The surface covered by the binder was a helical stretch and its neighboring loops, a mix of charged, polar and hydrophobic side chains. It belonged to the ribonucleases P/MRP subunit Pop8-like domain-containing protein of Serendipita vermifera MAFF 305830, of which the sequence below may be one domain. All structures and binding effects here were computed, and only experiments could confirm them.

Target sequence: MPRSKTKPAHRDSLTRLRLTVTPPSKDELLLRQTIQQALEQTFGLSRAFTYFDFVVNETDSDEIVIQVATLDASYFTAALAAFSGHNTFSVKEQVDFLPED

Starting antibody Fv: VH: EVQLQESGPSLVKPSQTLSLTCSVTGDSVDSISWSWIRKFPGNKLEYMGYILYDGDTNYHPSLKSRISITRDTSKNQHYLQLSSVTTEDTATYYCANSSDHYWGEGTLVTVSA VL: DIVLTQSPATLSVTPGDSVSLSCRASQSIGSVLHWYQQKSHESPRLLIKYASERLSGIPSRFSGSGSGTDFTLSINSVETEDFGMYFCQQRQVLPLTFGGGTKLEIK

This is the structural model for those sequences.
Amino acid sequence: MPRSKTKPAHRDSLTRLRLTVTPPSKDELLLRQTIQQALEQTFGLSRAFTYFDFVVNETDSDEIVIQVATLDASYFTAALAAFSGHNTFSVKEQVDFLPED
Amino acid sequence: EVQLQESGPSLVKPSQTLSLTCSVTGDSVDSISWSWIRKFPGNKLEYMGYILYDGDTNYHPSLKSRISITRDTSKNQHYLQLSSVTTEDTATYYCANSSDHYWGEGTLVTVSA
Amino acid sequence: DIVLTQSPATLSVTPGDSVSLSCRASQSIGSVLHWYQQKSHESPRLLIKYASERLSGIPSRFSGSGSGTDFTLSINSVETEDFGMYFCQQRQVLPLTFGGGTKLEIK
């Protein structure tokens, strides 16, 4: 099933995924490229550039938070769980919500 | 806190290779990816490229035939080489961390005969 | 390459005025847009990441909004230290690109 490559429409629900990164990293270029590689490895090039944002995270240095369209969340969780590389990811928390306005 | 400092010659002749070093100090276990950005006269910024943890690089397509970004992780340094320079490469050159949150002070490089 | 068009090129204002700076992308970049301030003789300073996320230590008078192709940096009640250049940067599509900048200057 094709997924949106743009930010979700105003009424679409969003999902925040809190991820533990092992080994810890806050390197945004590396993490963005790694997440895109994970999507590509599991679902092919058409998924590699699926929209996501990094969200400001006030918690531990080994965690990052990404925000995705809820319809795409299962692609991210599956791709990150399957990914084998220098950094590995585990989902610590998943929260769905509707954006205000 | 992370500090970045560029070093290298401030004057380079046309057709030569511009070589700059970025020295990184401070306690930053979170980032080993670095980038080079330049600012032309007239305030135009260009993202030249970056080097990642595993040594993989990404370069601006217009520079791809002339640019090399390398690193020495044991020295906490990364390097820019730009070959076959012209006066159009005159700019202030910055290094920055992967999130572009920490920038070096910048070094003006003038390409002139 | 994604072109970011910033407007206006120059804003002349009096301290206390509120202003909006525009950045328009040539194609959708989601919300993956950053805003930088650069004062004379200084390196760029990251103000806003991901269109709306203000960095720690950035005054609350700065705010960002937008998604897709249209983005705005707002400064509510400009202070004298705010004068300088403002750049947007997109990080969604390689190569990473900057806008041409808006100069905020005293009237």

Heavy and light chain residues carry the prefixes H: and L:, and target residues carry none. Numbering is sequential along each chain. Each round was compared with the template, the best design up to that point.

## Round 1: H:33, H:98 and L:53

The changes were S to T at position H:33 (CDR-H1), S to T at position H:98 (CDR-H3) and E to T at position L:53 (CDR-L2). The variant was inferior by the score. Neither it nor the starting design had a reliable modelled placement on the target, so contacts could not explain the difference.

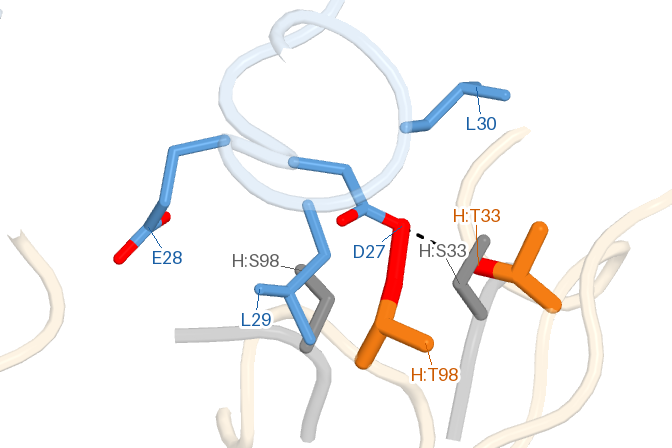
The S to T changes at H:33 and H:98 near D27, E28, L29 and L30, with old side chains gray, new ones orange and target residues blue. Throughout, dashed lines are the polar contacts of just the one model drawn; some don't hold up in repeat predictions, and the text doesn't count them.

## Round 2: L:92

With Q to L at position L:92, in CDR-L3, predicted affinity fell. Leucine removed an amide able to donate and accept hydrogen bonds, but the binding mode remained too uncertain to identify a lost partner. The starting design stayed as the template.

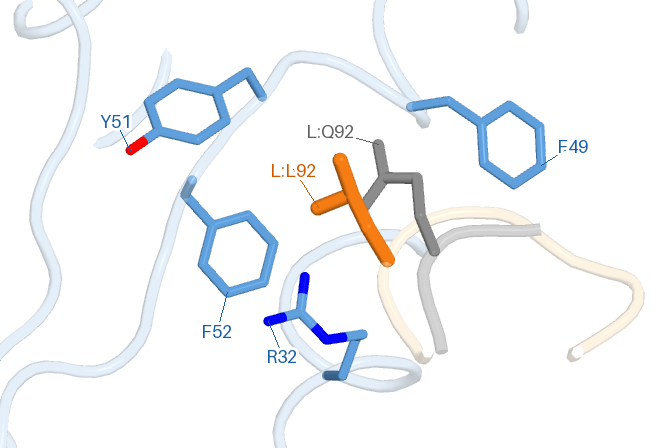
Q to L at position L:92, with R32, F49, Y51 and F52.

## Round 3: H:32 and H:50

This round paired I to T at position H:32 (CDR-H1) with Y to F at position H:50 (CDR-H2). Predicted binding was stronger, and both changes entered the template.

A well-defined complex appeared for the first time. H:T32 hydrogen-bonded to D27, which isoleucine's side chain could not have done, and H:F50 rested against L29 and Q33 on the helix. A hydroxyl beside an acid and a nonpolar ring beside a leucine both made chemical sense, although their contributions were not separated.

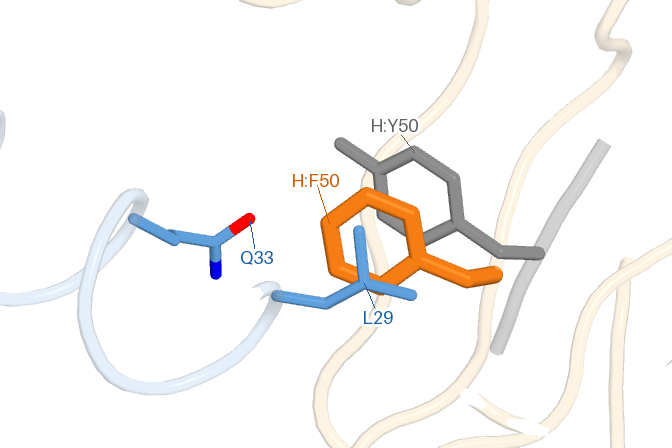
Y to F at position H:50, with L29 and Q33.

## Round 4: H:98

S to V at position H:98, in CDR-H3, was strongly disfavored by the calculation. The serine had only grazed D27 and L29, yet with valine the complex could no longer be placed reliably. A branched side chain may have crowded this spot.

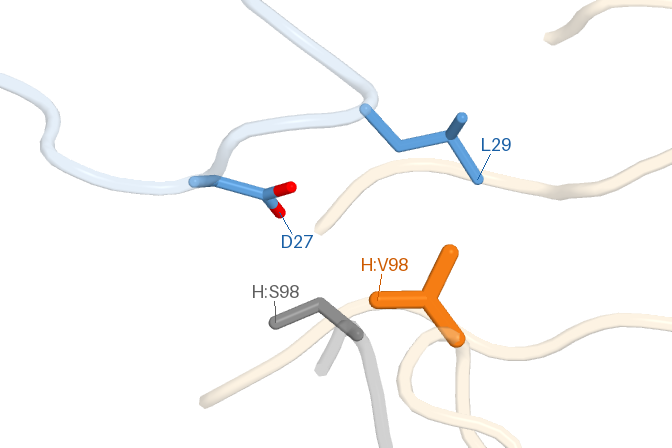
S to V at position H:98, with D27 and L29.

## Round 5: H:52, H:53 and L:31

L to S at position H:52 and Y to W at position H:53, both in CDR-H2, came with S to G at position L:31 in CDR-L1. Together they were predicted to weaken binding.

In the template, H:L52 lay against L30 and H86, while H:Y53 touched L30 and hydrogen-bonded to the H86 backbone. L:S31 scarcely reached D53. The variant had no dependable pose. Shrinking the leucine or losing the tyrosine hydroxyl could have disturbed the fit around L30.

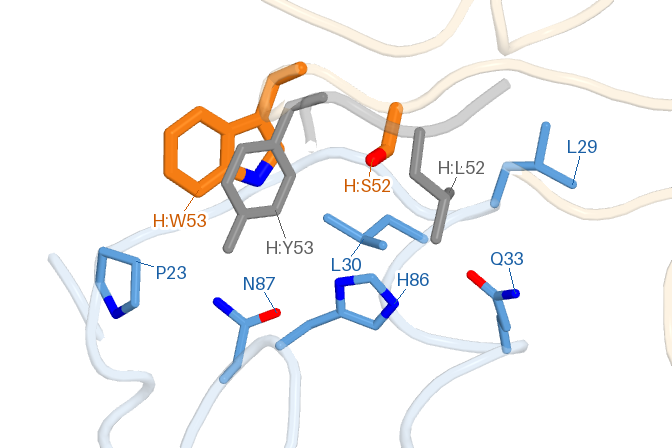
L to S at H:52 and Y to W at H:53, with L29, L30, Q33, H86 and N87.

## Round 6: H:53

Predicted affinity fell when Y to L at position H:53 was tried alone, and the binding mode again became uncertain. Tyrosine had offered both a ring for L30 and a hydroxyl for the H86 backbone. Neither leucine nor the earlier tryptophan supplied that pairing, which suggested that hydrophobic bulk was not enough here.

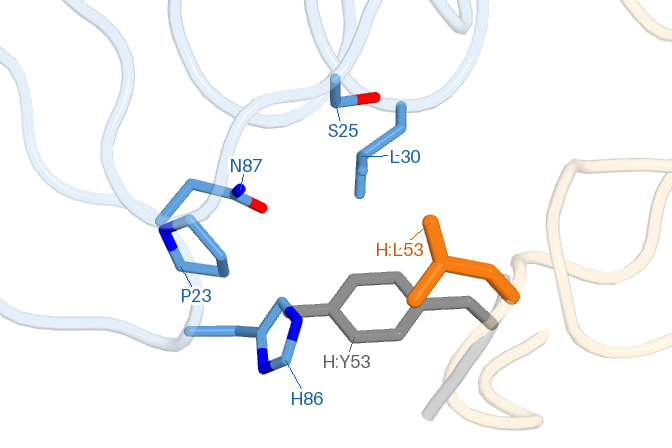
Y to L at position H:53, with P23, L30, H86 and N87.

## Round 7: H:98

S to T at position H:98 made predicted binding much weaker. Serine's light touch on D27 and L29 gave way to an unresolved pose, even though threonine kept a hydroxyl. Threonine and valine both branch at the beta carbon, so shape seemed a likelier problem than polarity.

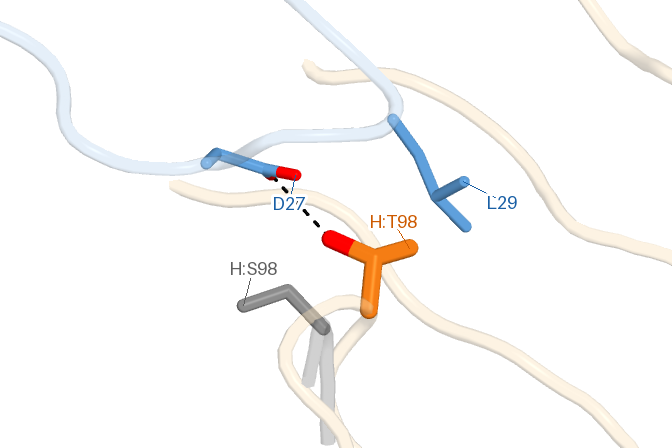
S to T at position H:98, with D27 and L29.

## Round 8: H:50, L:50 and L:96

The changes were F to I at position H:50 (CDR-H2), Y to R at position L:50 (CDR-L2) and L to M at position L:96 (CDR-L3). The variant was about level by the score, and the template was kept.

H:I50 still met L29 but no longer Q33, and L:M96 touched L29 as the leucine had. L:R50 replaced the tyrosine's hydrogen bond to E28 with salt bridges to E28 and D53, but also sat near the positively charged R32. Elsewhere, H:L52 traded H86 for L29 and Q33, H:Y53 reached D27, and H:S33 lost L29. Gains and losses may have cancelled, with repulsion from R32 offsetting the salt bridges.

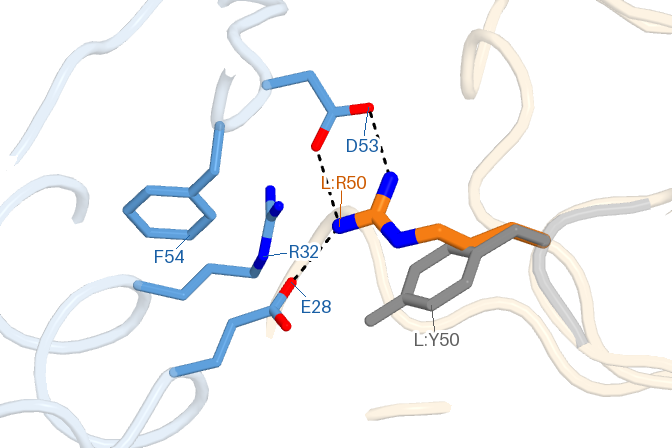
Y to R at position L:50, with E28, R32, D53 and F54, and the old binder laid onto the new pose.

## Round 9: L:91

For R to N at position L:91, in CDR-L3, predicted affinity fell sharply, and no trustworthy pose remained. The arginine had hydrogen-bonded to R32 through its backbone, which asparagine could also offer, so that contact did not explain the result. Its side chain may have supported the loop or complemented the nearby E28.

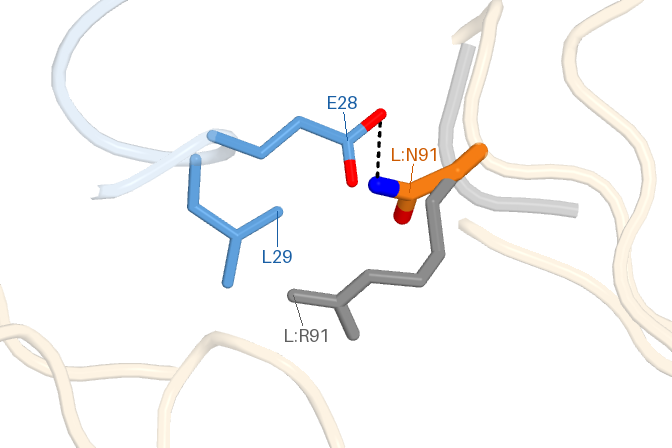
R to N at position L:91, with E28 and L29.

## Round 10: H:33, H:52 and L:30

S to Y at position H:33 (CDR-H1), L to E at position H:52 (CDR-H2) and G to V at position L:30 (CDR-L1) were combined. The result was far inferior by the score.

H:S33 had engaged D27 through both backbone and side chain while touching L29. H:L52 had covered L30 and H86, and L:G30 had just brushed Y51 and D53. The variant lacked a credible placement. Crowding at D27, a charge against L30 or added bulk at the glycine could each have been responsible.

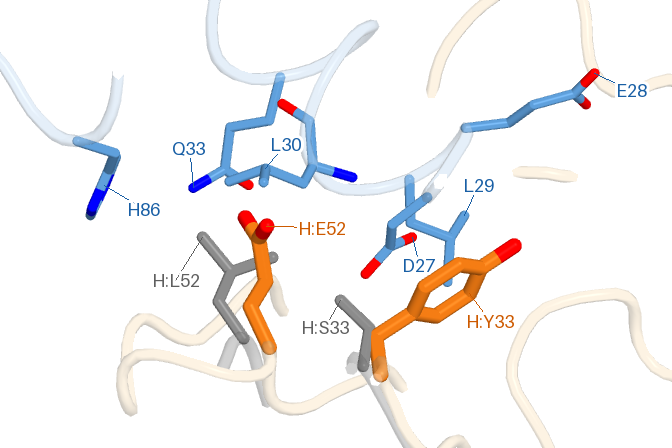
S to Y at H:33 and L to E at H:52, with D27, L29, L30 and H86, and the variant laid onto the earlier design's pose.

## Round 11: L:92

Q to W at position L:92 was predicted to weaken binding greatly. The glutamine had hydrogen-bonded to R32 through side chain and backbone, lain against Y51 and bonded to the F52 backbone. With tryptophan the pose became uncertain. Taken with the leucine in round 2, this suggested that the site needed a slim, polar amide.

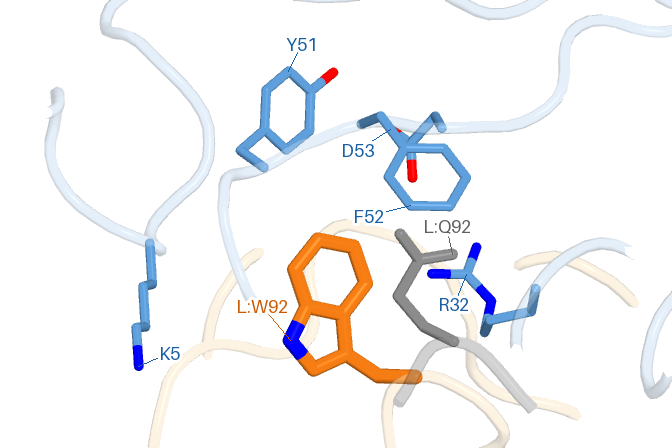
Q to W at position L:92, with R32, Y51, F52 and D53.

## Round 12: H:58, L:28 and L:91

This variant carried N to G at position H:58 (CDR-H2), S to T at position L:28 (CDR-L1) and R to H at position L:91 (CDR-L3). The calculation strongly disfavored it.

No firm pose emerged. Glycine removed the amide that had hydrogen-bonded to Q33 and rested against it, whereas L:S28 had only skimmed Y51. L:R91, with its backbone bond to R32, had already proved sensitive in round 9, but the loss could not be assigned to one change.

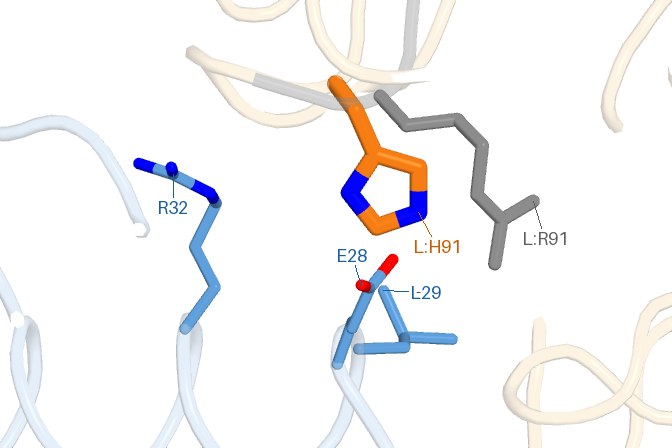
R to H at position L:91, with E28, L29 and R32.

## Round 13: L:94

With L to F at position L:94, in CDR-L3, predicted affinity rose, and the variant became the template. Leucine had contacted Q33, and the ring spanned both R32 and Q33, probably because its flat face suited those long side chains. H:Y53 gained a hydrogen bond to N87 and the L:Q92 backbone gained one to Q36. Meanwhile, H:L52 left H86 and L:Q92 lost its bond to the F52 backbone.

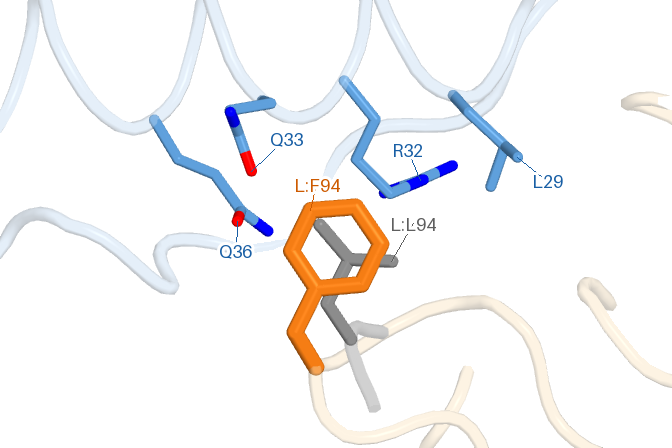
L to F at position L:94, with L29, R32, Q33 and Q36.

## Round 14: L:93

V to F at position L:93, in CDR-L3, was favored by the calculation and carried forward. Valine had reached only F49, while phenylalanine lay along F49, T50 and Y51. This aromatic loop appeared to reward a larger nonpolar surface. L:Q92 recovered its bond to the F52 backbone and gave up the one to Q36.

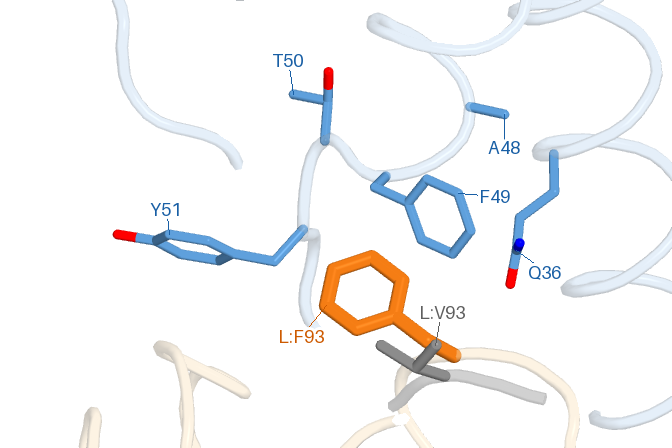
V to F at position L:93, with F49, T50 and Y51.

## Round 15: H:101

H to E at position H:101, in CDR-H3, left predicted binding essentially unchanged and was not kept. Neither residue made lasting contact with the target. Elsewhere, H:L52 regained H86, L:I2 met F49 and the L:F94 backbone bonded to Q36. Hydrogen bonds were lost from H:Y53 to N87, from H:N58 to Q33 and from the L:Q92 backbone to R32.

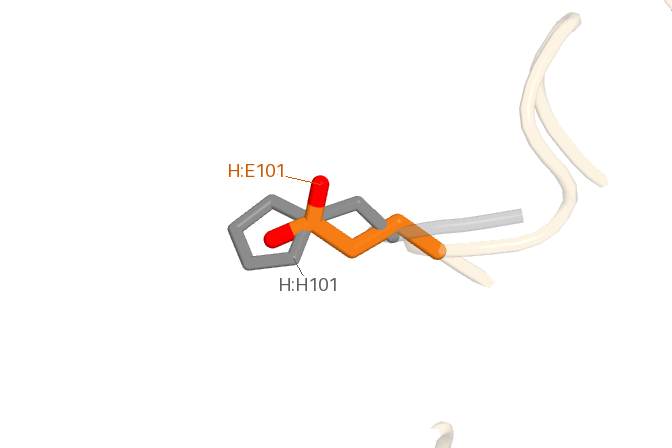
H to E at position H:101, with no target residue close enough to be drawn.

## Round 16: H:52, H:98 and L:28

The changes were L to Q at position H:52 (CDR-H2), S to N at position H:98 (CDR-H3) and S to F at position L:28 (CDR-L1). They were predicted to strengthen binding, and all were kept.

H:Q52 retained the contact with L30, and L:F28 met Y51 as the serine had, now with a ring. H:N98 lay against D27 and hydrogen-bonded to it, where serine had made only glancing contact. Lacking a beta branch, asparagine may have fitted where valine and threonine had not, though no change was isolated. L:I2 gained F49 and the L:F94 backbone bonded to Q36, while H:S33 lost L29 and the L:R91 and L:Q92 backbones lost R32.

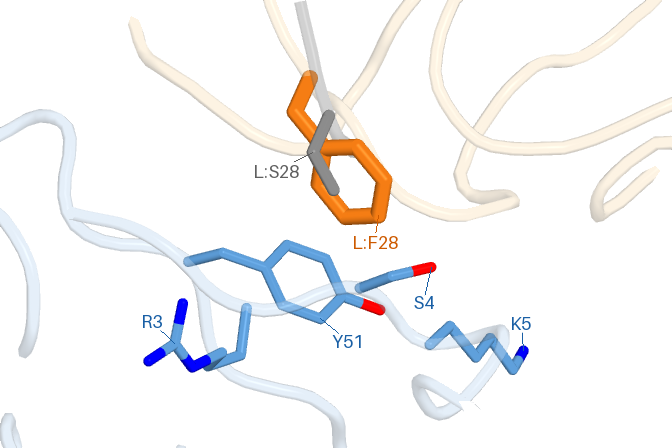
S to F at position L:28, with R3, S4, K5 and Y51.

## The resulting design

The round 16 variant was the best overall, far superior to the start by the score and with a confidently modelled interface. It combined the changes from rounds 3, 13, 14 and 16.

Final sequence: VH: EVQLQESGPSLVKPSQTLSLTCSVTGDSVDSTSWSWIRKFPGNKLEYMGFIQYDGDTNYHPSLKSRISITRDTSKNQHYLQLSSVTTEDTATYYCANNSDHYWGEGTLVTVSA VL: DIVLTQSPATLSVTPGDSVSLSCRASQFIGSVLHWYQQKSHESPRLLIKYASERLSGIPSRFSGSGSGTDFTLSINSVETEDFGMYFCQQRQFFPLTFGGGTKLEIK

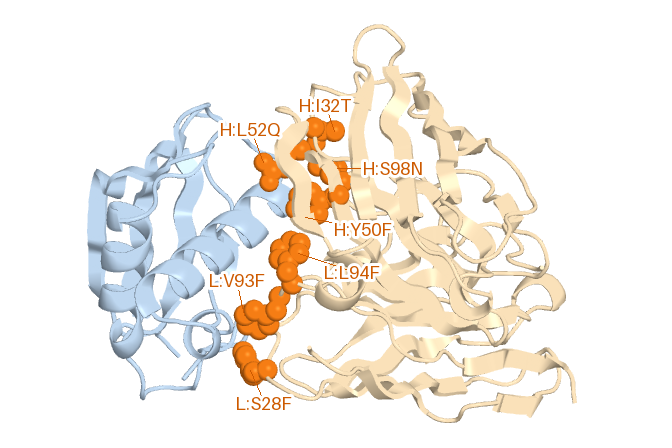
The whole final complex, with the target pale blue, the binder pale orange and side chains that differ from the start as orange spheres.

## What the predictions favored

Around D27, the predictions favored compact hydrogen-bond donors: H:T32, H:S33 and H:N98. Along the helix they favored rings, with H:F50 and L:F94 over L29 and Q33, and H:Y53 on L30 with its hydroxyl toward N87. Polar partners completed that face, with L:Y50 at E28, L:Q92 at R32, H:N58 at Q33 and H:D54 at H86. The F49 to Y51 loop suited aromatics, most clearly L:F93 and possibly L:F28.

The calculations argued against beta-branched residues at H:98, hydrophobic replacements for L:Q92, and giving up H:Y53 or L:R91. Bulk at H:33 and an acid at H:52 were suspect, though tried only in combination. Overall, the predictions favored keeping the polar anchors and adding aromatic surface beside them in CDR-L3.